User: The target is an extradiol ring-cleavage dioxygenase LigAB LigA subunit domain-containing protein from Bacteroidota.

Target sequence: MNLTEDQLKEIESMAALFFSPEEIAENIEVDPEEFLLLIKSQTGEGYLRYMRGRLGSEVDLRRAIQQAALHGSTPAQQMMRDWHNRSKYD

Starting nanobody, numbered sequentially along the chain: QVKLEESGGGLVQAGRSLRLSCAASEHNLELFVMGWFRQAPGKERESVAVIKGVAGITSYADSVKGRFTISRDNAKKTLYLQMNSLKPEDTAVYYCAARRTRRGAKPSWGQGTQVTVSS

The two are predicted to dock like this:
Amino acid sequence: MNLTEDQLKEIESMAALFFSPEEIAENIEVDPEEFLLLIKSQTGEGYLRYMRGRLGSEVDLRRAIQQAALHGSTPAQQMMRDWHNRSKYD
Amino acid sequence: QVKLEESGGGLVQAGRSLRLSCAASEHNLELFVMGWFRQAPGKERESVAVIKGVAGITSYADSVKGRFTISRDNAKKTLYLQMNSLKPEDTAVYYCAARRTRRGAKPSWGQGTQVTVSS
């Protein structure tokens, strides 16, 4: 599957908003099954741009939760403890 | 089917600016390919500017690059065309168009707004 730079920008932008691969494929007008296989392959420019979008937003989300936890949010503190506990056993 | 209504046209001297607006019936404009087209008397309708997708990818006709800017405001459900350094050859009826990024989707068109640039 050959992807243009415009398509790659759209993949990254939609992935940053946590759209599914199927929704992304529809919006860049490619075959959804072929695109899903591209993502599952964990290789290539499409996958890397998809992951860059998702991870960038995941970082932003976790920083916001950290700030809430530091300012006394019990749900945010619990979420951070869950993250800590999972990484400790790896 | 999205409904589109253009406004902001008029008579303007060369070198001046106009801003066209296109009110849309849908608020998720990022799921559309939207654009401005123009048609001068006796000529075919031509693409002027297009904006598409969440990334907001834009493209322009060579004749308007650097002078025109397409943009959209999802909260106001509005597509814009900022037209600077207008020339008499920009005189045309300007149309707003939109289609979903889905296979087989047909474009919807506005009724058009007249832009006349005098020397």
């Amino acid at each position: 599957m050959n992807l243009t730079e415009d398509q790659l920008k759209e993949i990254e932008s939609m992935a940053a908003l946590f759209f599914s691969p199927e929704e992304i494929a529809e919006n860049i007008e490619v075959d959804p099954e072929e695109f899903l296989l591209l993502i599952k392959s964990q290789t290539g420019e499409g996958y890397l741009r998809y992951m860059r979008g998702r991870l960038g937003s995941e970082v932003d989300l976790r920083r916001a939760i950290q700030q809430a936890a530091l300012h006394g949010s019990t749900p945010a503190q619990q979420m951070m403890r869950d993250w800590h506990n999972r990484s400790k056993y790896d | 089917q999205v409904k589109l209504e253009e406004s902001g046209g008029g008579l303007v001297q060369a070198g001046r600016s106009l801003r066209l607006s296109c009110a849309a019936s849908e608020h998720n404009l990022e799921l559309f390919v939207m654009g401005w087209f123009r048609q001068a008397p006796g000529k075919e309708r031509e693409s002027v500017a297009v904006i598409k997708g969440v990334a907001g990818i834009t493209s322009y006709a060579d004749s308007v690059k650097g002078r025109f800017t397409i943009s959209r405001d999802n909260a106001k459900k509005t597509l814009y065309l900022q037209m600077n350094s207008l020339k008499p050859e920009d005189t045309a009826v300007y149309y707003c168009a939109a289609r979903r990024t889905r296979r087989g989707a047909k474009p919807s068109w506005g009724q058009g707004t007249q832009v006349t640039v005098s020397s």

Advisor: All structures and outcomes here are computed predictions, not measurements.

User: Does swapping the binder's leucine 31 to phenylalanine, phenylalanine 32 to tyrosine and valine 54 to phenylalanine favour binding or disfavour it?

Advisor: Favours it strongly, as predicted, and this variant becomes the template for further swaps. In CDR1, Leu31 only grazes the target's Asn27, whereas Phe31 packs against its Phe19. In CDR2, Val54 rests on the target's Ser13 and Met14; Phe54 reaches Glu10, Met14, Leu17 and Phe19, keeping the backbone hydrogen bond to Glu10. Neither residue at binder position 32 makes steady contact. The larger rings probably cover a hydrophobic patch better, though the credit cannot be divided.

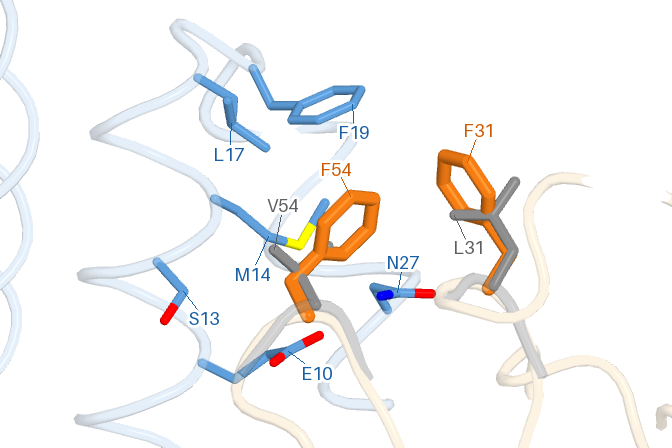
Valine 54 to phenylalanine and leucine 31 to phenylalanine near the target's Met14, Leu17 and Phe19, with old side chains gray, new ones orange and target residues blue. These views use one predicted model apiece and draw its polar contacts as dashes; only those that persist from model to model count as bonds in the text.

User: Is the arginine 103 to lysine variant an upgrade or a downgrade?

Advisor: A downgrade in predicted binding. In CDR3, Arg103 packs against the target's Glu29, while lysine makes a backbone hydrogen bond to it. The binder also loses Arg99's salt bridge to Glu29, Thr101's packing on Asn27 and Arg102's on Glu26. The charge is unchanged, so arginine's broad, flat tip may help seat the loop.

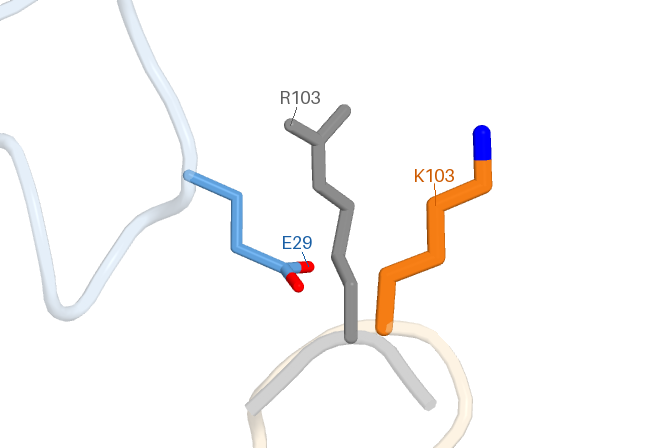
Arginine 103 to lysine beside the target's Glu29, with the old binder overlaid on the new pose.

User: So if I swap isoleucine 57 to threonine, does binding go down?

Advisor: No, it is predicted to hold about steady, and the template keeps isoleucine. In CDR2, Ile57 leans on the target's Asp6 and Lys9, which the smaller threonine only brushes. The binder's Lys52 gains contact with Asp6, perhaps compensating.

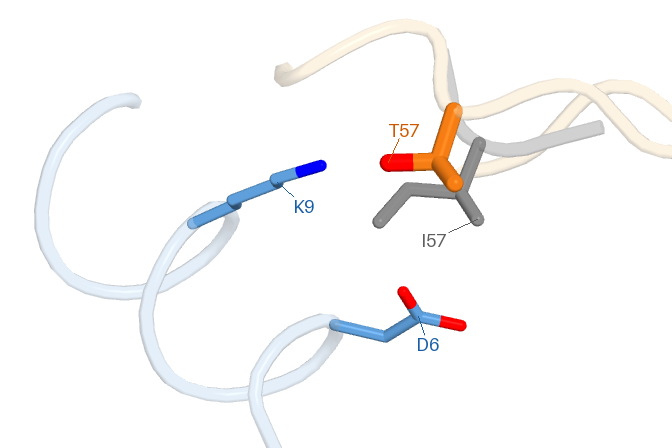
Isoleucine 57 to threonine beside the target's Asp6 and Lys9.

User: Does phenylalanine 54 to tyrosine weaken or strengthen the binder's grip?

Advisor: Weakens it greatly, in the prediction. Tyr54 keeps the backbone bond to the target's Glu10 and still touches Met14, Leu17 and Phe19. It stops packing on Glu10, and the binder's Arg102 leaves Glu26. These changes seem small for such a drop; possibly the added hydroxyl is costly to bury among nonpolar side chains.

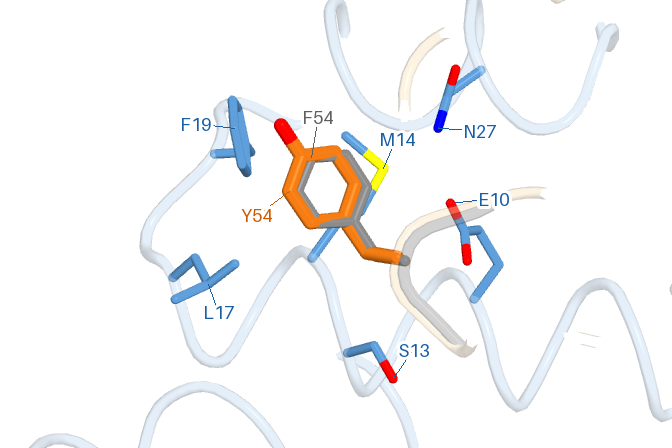
Phenylalanine 54 to tyrosine near the target's Glu10, Met14, Leu17 and Phe19.

User: What is your best estimate for threonine 101 to phenylalanine with arginine 103 to asparagine?

Advisor: Binding weakens sharply, by this estimate. Phe101 still packs on the target's Asn27 but cannot make threonine's hydrogen bond. Asn103 touches Glu29 and bonds to it through the backbone, yet the binder's Arg99 loses its salt bridge there. That echoes the lysine variant, so replacing Arg103 is suspect, although the bulky ring could contribute.

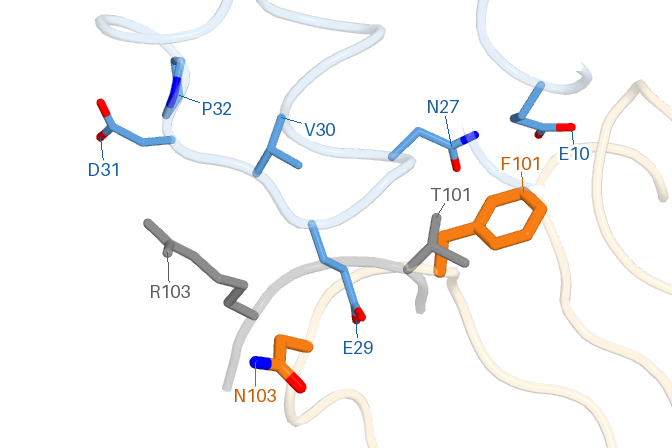
Threonine 101 to phenylalanine and arginine 103 to asparagine near the target's Asn27, Glu29 and Asp31.

User: Does the variant with arginine 99 to tyrosine, arginine 100 to valine and arginine 103 to leucine hold on more tightly?

Advisor: Seemingly not; its predicted grip loosens drastically, and no reliable pose emerges. In the template, Arg99 pairs with the target's Glu29, Arg103 lies against that residue, and Arg100 skims Glu26 and Asn27. Stripping so much positive charge from CDR3 probably leaves it poorly matched to this acidic stretch.

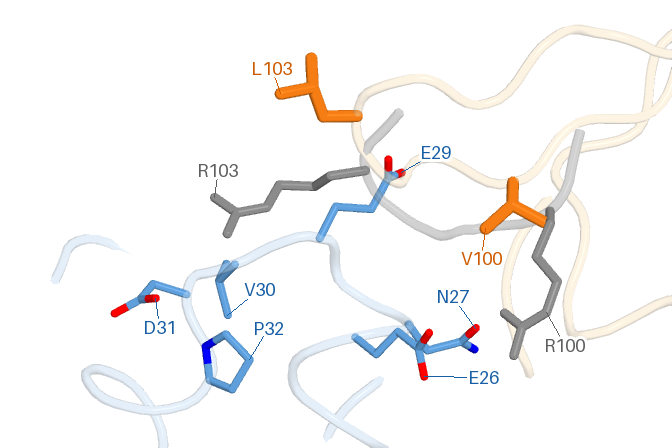
Arginine 103 to leucine and arginine 100 to valine near the target's Glu26, Asn27 and Glu29, with the variant overlaid on the earlier pose.

User: Do valine 33 to leucine and glycine 56 to serine together favour binding or disfavour it?

Advisor: They favour it, the prediction says, and both enter the template. Neither position, in CDR1 and CDR2 respectively, touches the target steadily before or after, so contacts do not explain the gain. Leucine might improve internal packing, or serine might restrain a flexible loop.

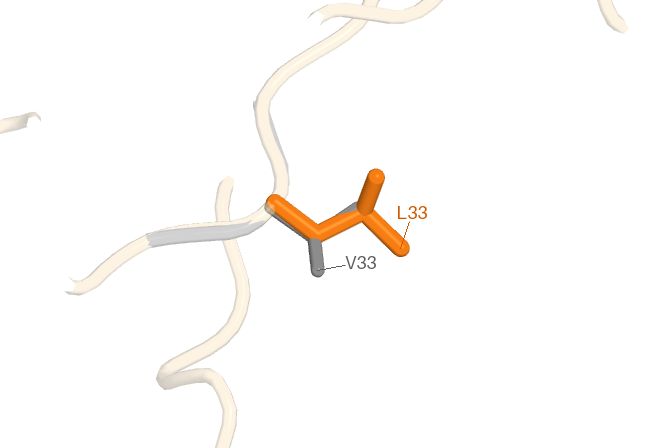
Valine 33 to leucine, with no target residue near enough to draw.

User: Is the variant with threonine 101 to glutamine, arginine 102 to asparagine and arginine 103 to tyrosine an upgrade or a downgrade?

Advisor: A major predicted downgrade, with no dependable placement on the target. In the current template, Thr101 hydrogen-bonds to the target's Asn27, Arg102 rests on Glu26, and Arg103 on Glu29 and Val30. The replacements can all form hydrogen bonds, but are neutral, so lost charge is a plausible cause.

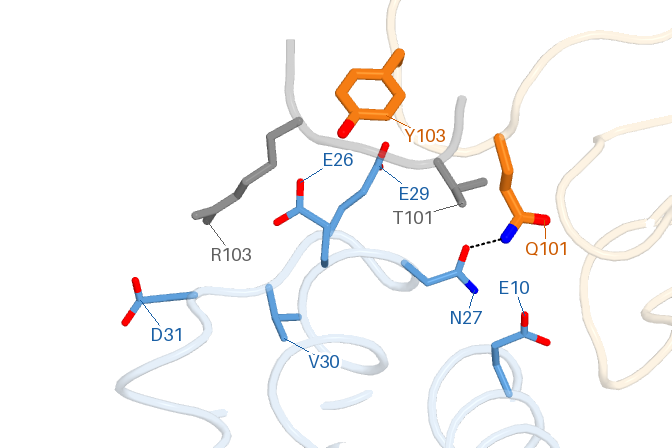
Threonine 101 to glutamine and arginine 103 to tyrosine near the target's Asn27, Glu29 and Val30.

User: So if I introduce phenylalanine 31 to leucine and phenylalanine 54 to histidine, does binding go down?

Advisor: Yes, predicted binding drops steeply, and the pose becomes uncertain. The template's Phe31 lies against the target's Phe19 and Asn27, while Phe54 covers the patch around Met14 and Leu17. Leucine has less reach and histidine is smaller and more polar than phenylalanine, so both may loosen the hydrophobic fit.

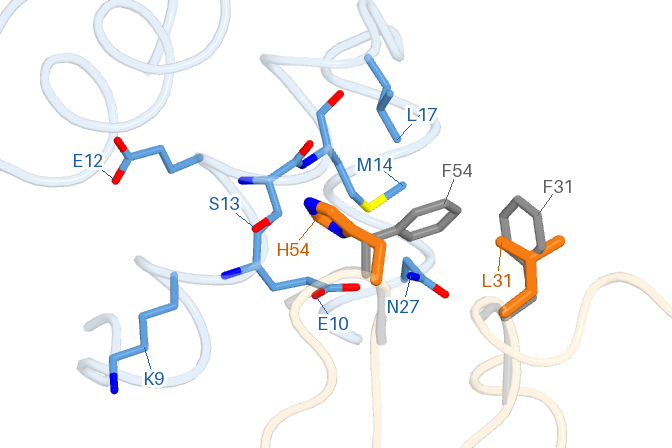
Phenylalanine 54 to histidine and phenylalanine 31 to leucine near the target's Met14, Leu17 and Asn27, with the variant overlaid on the earlier pose.

User: Does phenylalanine 31 to threonine weaken or strengthen the grip?

Advisor: Weakens it severely, as modelled; this swap alone leaves no trustworthy pose. A short, polar threonine presumably cannot replace the ring's packing against the target's Phe19 and Asn27, which suggests the binder's Phe31 is an anchor.

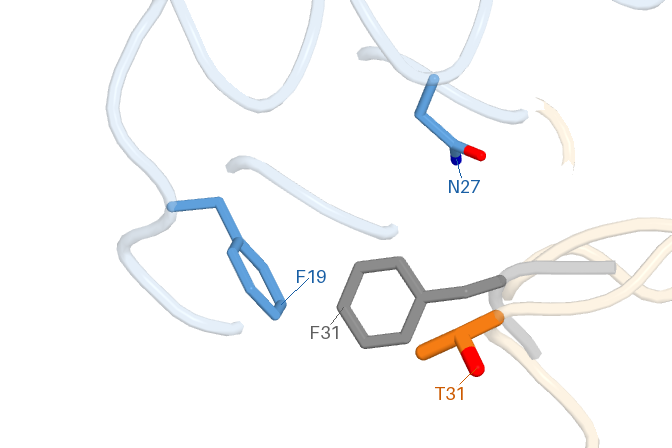
Phenylalanine 31 to threonine beside the target's Phe19 and Asn27.

User: How would you estimate the effect of phenylalanine 54 to tyrosine, threonine 101 to aspartate and arginine 102 to asparagine?

Advisor: Much weaker binding, by this estimate, with no settled pose. Tyr54 on the hydrophobic patch is already costly alone. The other swaps replace the binder's Thr101, on the target's Asn27, and Arg102, on Glu26, making CDR3 less positive beside acidic residues. That may add to the damage.

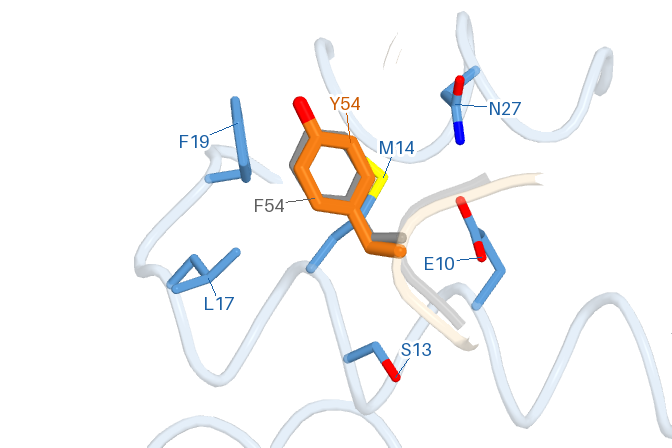
Phenylalanine 54 to tyrosine, one of this variant's swaps, near the target's Met14, Leu17 and Phe19.

User: Does the variant with glutamate 30 to arginine, isoleucine 57 to alanine and arginine 103 to leucine hold on more tightly?

Advisor: Seemingly not; the computed grip is far looser and the placement unreliable. The template's Glu30, in CDR1, lightly touches the target's Glu10 and Asn27, Ile57 meets Asp6, and Arg103 meets Glu29 and Val30. Adding positive charge in CDR1 does not rescue this combination. Losing Arg103 may be responsible, but the other swaps cannot be cleared.

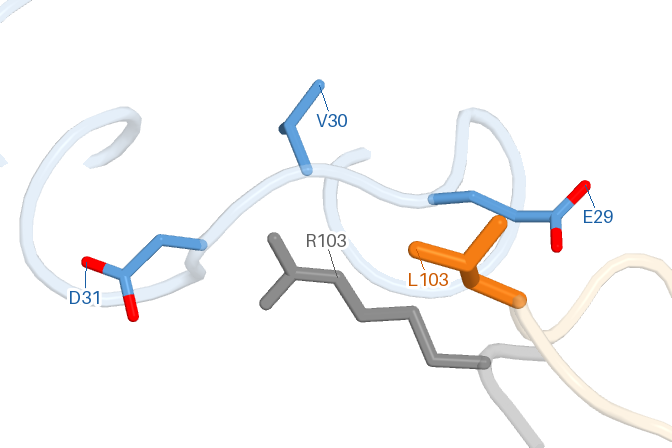
Arginine 103 to leucine near the target's Glu29, Val30 and Asp31, with the variant overlaid on the earlier pose.

User: Does arginine 99 to glycine favour binding or disfavour it?

Advisor: Disfavours it heavily, according to the prediction. The salt bridge to the target's Glu29 disappears, and glycine makes no lasting contact. The binder's Thr101 also lets go of Asn27, and Arg102 of Glu26. Arg99 seems to position the loop, though glycine's flexibility could add to the loss.

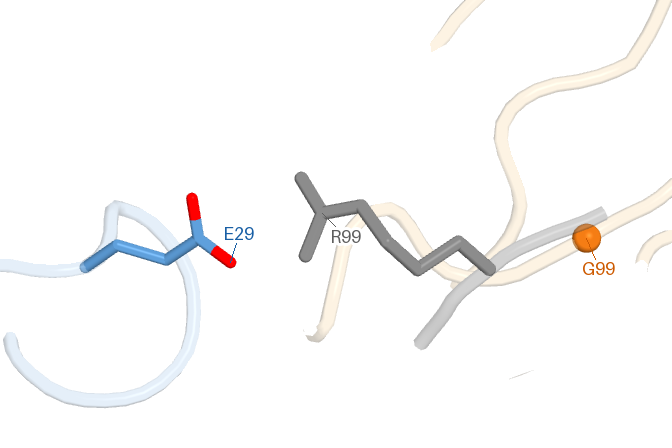
Arginine 99 to glycine beside the target's Glu29.

User: Is the arginine 102 to proline variant an upgrade or a downgrade?

Advisor: A large downgrade in modelled binding. Arg102 packs against the target's Glu26, whereas proline sits against Glu29. The binder's Arg99 loses its salt bridge and Thr101 loses its hold on Asn27. Proline removes a charge and constrains the backbone, probably bending CDR3 out of alignment.

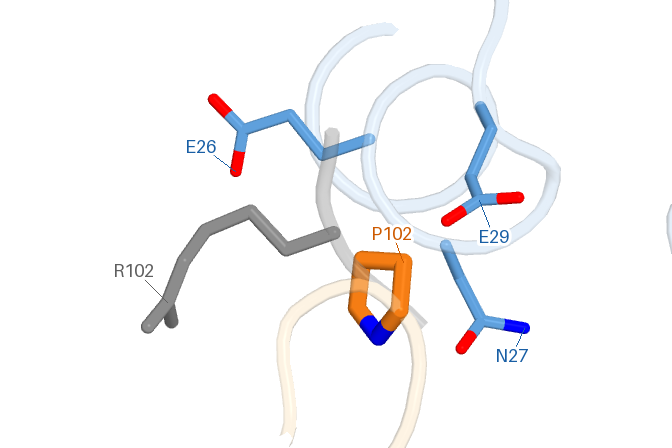
Arginine 102 to proline near the target's Glu26, Asn27 and Glu29.

User: So if I combine phenylalanine 31 to threonine with alanine 55 to lysine, does binding go down?

Advisor: Yes, it is predicted to fall a long way, without a credible pose. Removing the ring that meets the target's Phe19 does that by itself, so lysine's effect is unknown. In CDR2, Ala55 packs on the target's Lys9 and bonds to Glu10 through its backbone; a lysine there might crowd or repel Lys9.

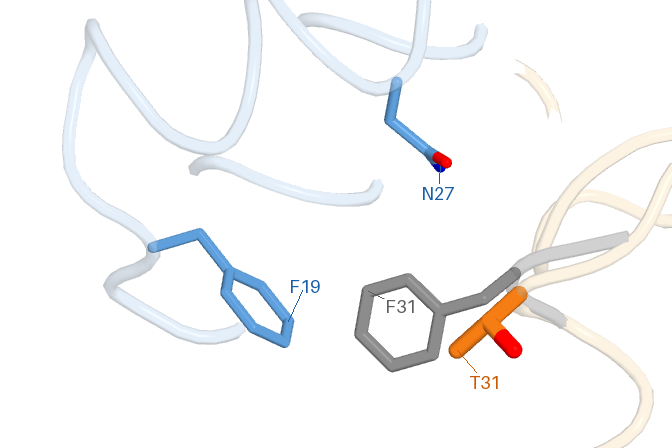
Phenylalanine 31 to threonine near the target's Phe19 and Asn27, with the variant overlaid on the earlier pose.

User: Does glycine 53 to phenylalanine weaken or strengthen the grip?

Advisor: Weakens it greatly, the prediction indicates, and no convincing pose remains. Gly53 makes only glancing contact with the target's Glu10, but it precedes Phe54 and Ala55, whose backbones bond to that residue. A ring may not fit here, or CDR2 may need glycine's backbone freedom.

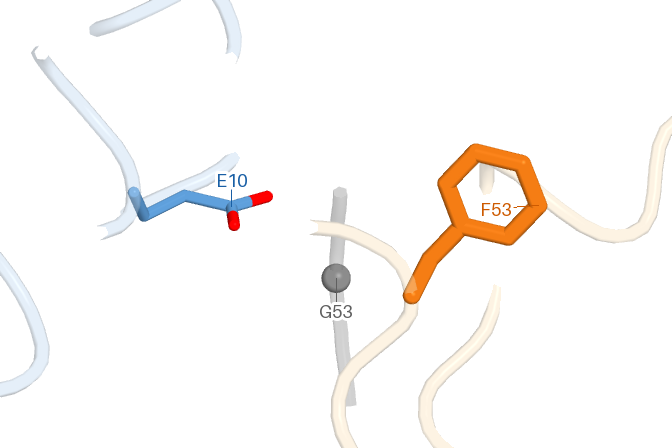
Glycine 53 to phenylalanine beside the target's Glu10, with the variant overlaid on the earlier pose.

User: What is your best estimate for threonine 101 to leucine?

Advisor: It strengthens binding, by this estimate, and joins the template. Leu101 gives up threonine's hydrogen bond to the target's Asn27 but still packs against it. The binder's Glu30 gains a backbone hydrogen bond to Asn27, and Arg103 a salt bridge to the target's Asp31. Meanwhile Phe54 stops packing on Glu10, and Arg103 on Val30. Leucine may let the loops settle into better polar pairings.

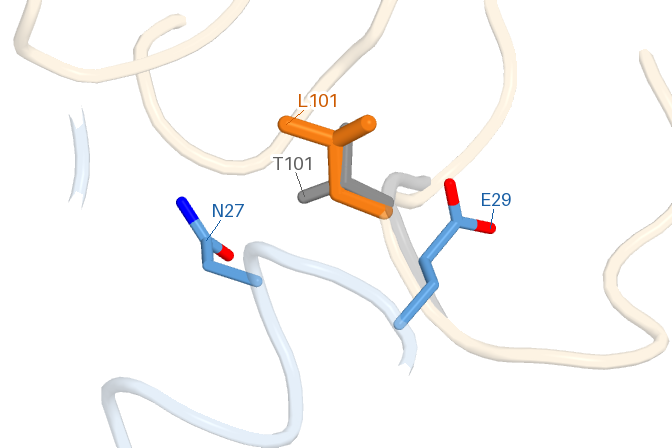
Threonine 101 to leucine beside the target's Asn27 and Glu29.

User: Which design is best overall, and what does this target want from a binder?

Advisor: That last variant is best, with a confidently modelled interface and far better predicted binding than the start. It carries Phe31, Tyr32, Leu33, Phe54, Ser56 and Leu101.

Final sequence: QVKLEESGGGLVQAGRSLRLSCAASEHNLEFYLMGWFRQAPGKERESVAVIKGFASITSYADSVKGRFTISRDNAKKTLYLQMNSLKPEDTAVYYCAARRLRRGAKPSWGQGTQVTVSS

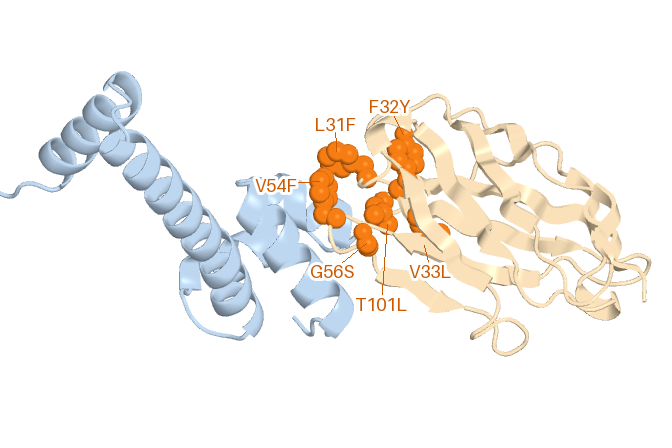
The final complex, with the target pale blue, the binder pale orange and the side chains that differ from the start as orange spheres.

The predictions favour hydrophobic rings on the target's Met14, Leu17 and Phe19 patch: the binder's Phe54 spans it, and Phe31 adds to the cover on Phe19. Alongside, the backbones of Phe54 and Ala55 bond to the target's Glu10, with Gly53 best left as glycine.

They also favour an arginine-rich CDR3 against the target's acidic stretch. In the final model, Arg99 forms a salt bridge with Glu29, Arg100 and Arg102 with Glu26, and Arg103 with Asp31. Among these arginines, leucine at 101 suits the target's Asn27 better than threonine does. Binder position 57 tolerates threonine, and Leu33 with Ser56 appears to help indirectly.

The swaps to avoid, on these predictions, are a small polar residue at binder position 31, a more polar ring at 54, bulk at 53, proline at 102, and replacing Arg99 or Arg103, where even lysine at 103 falls short.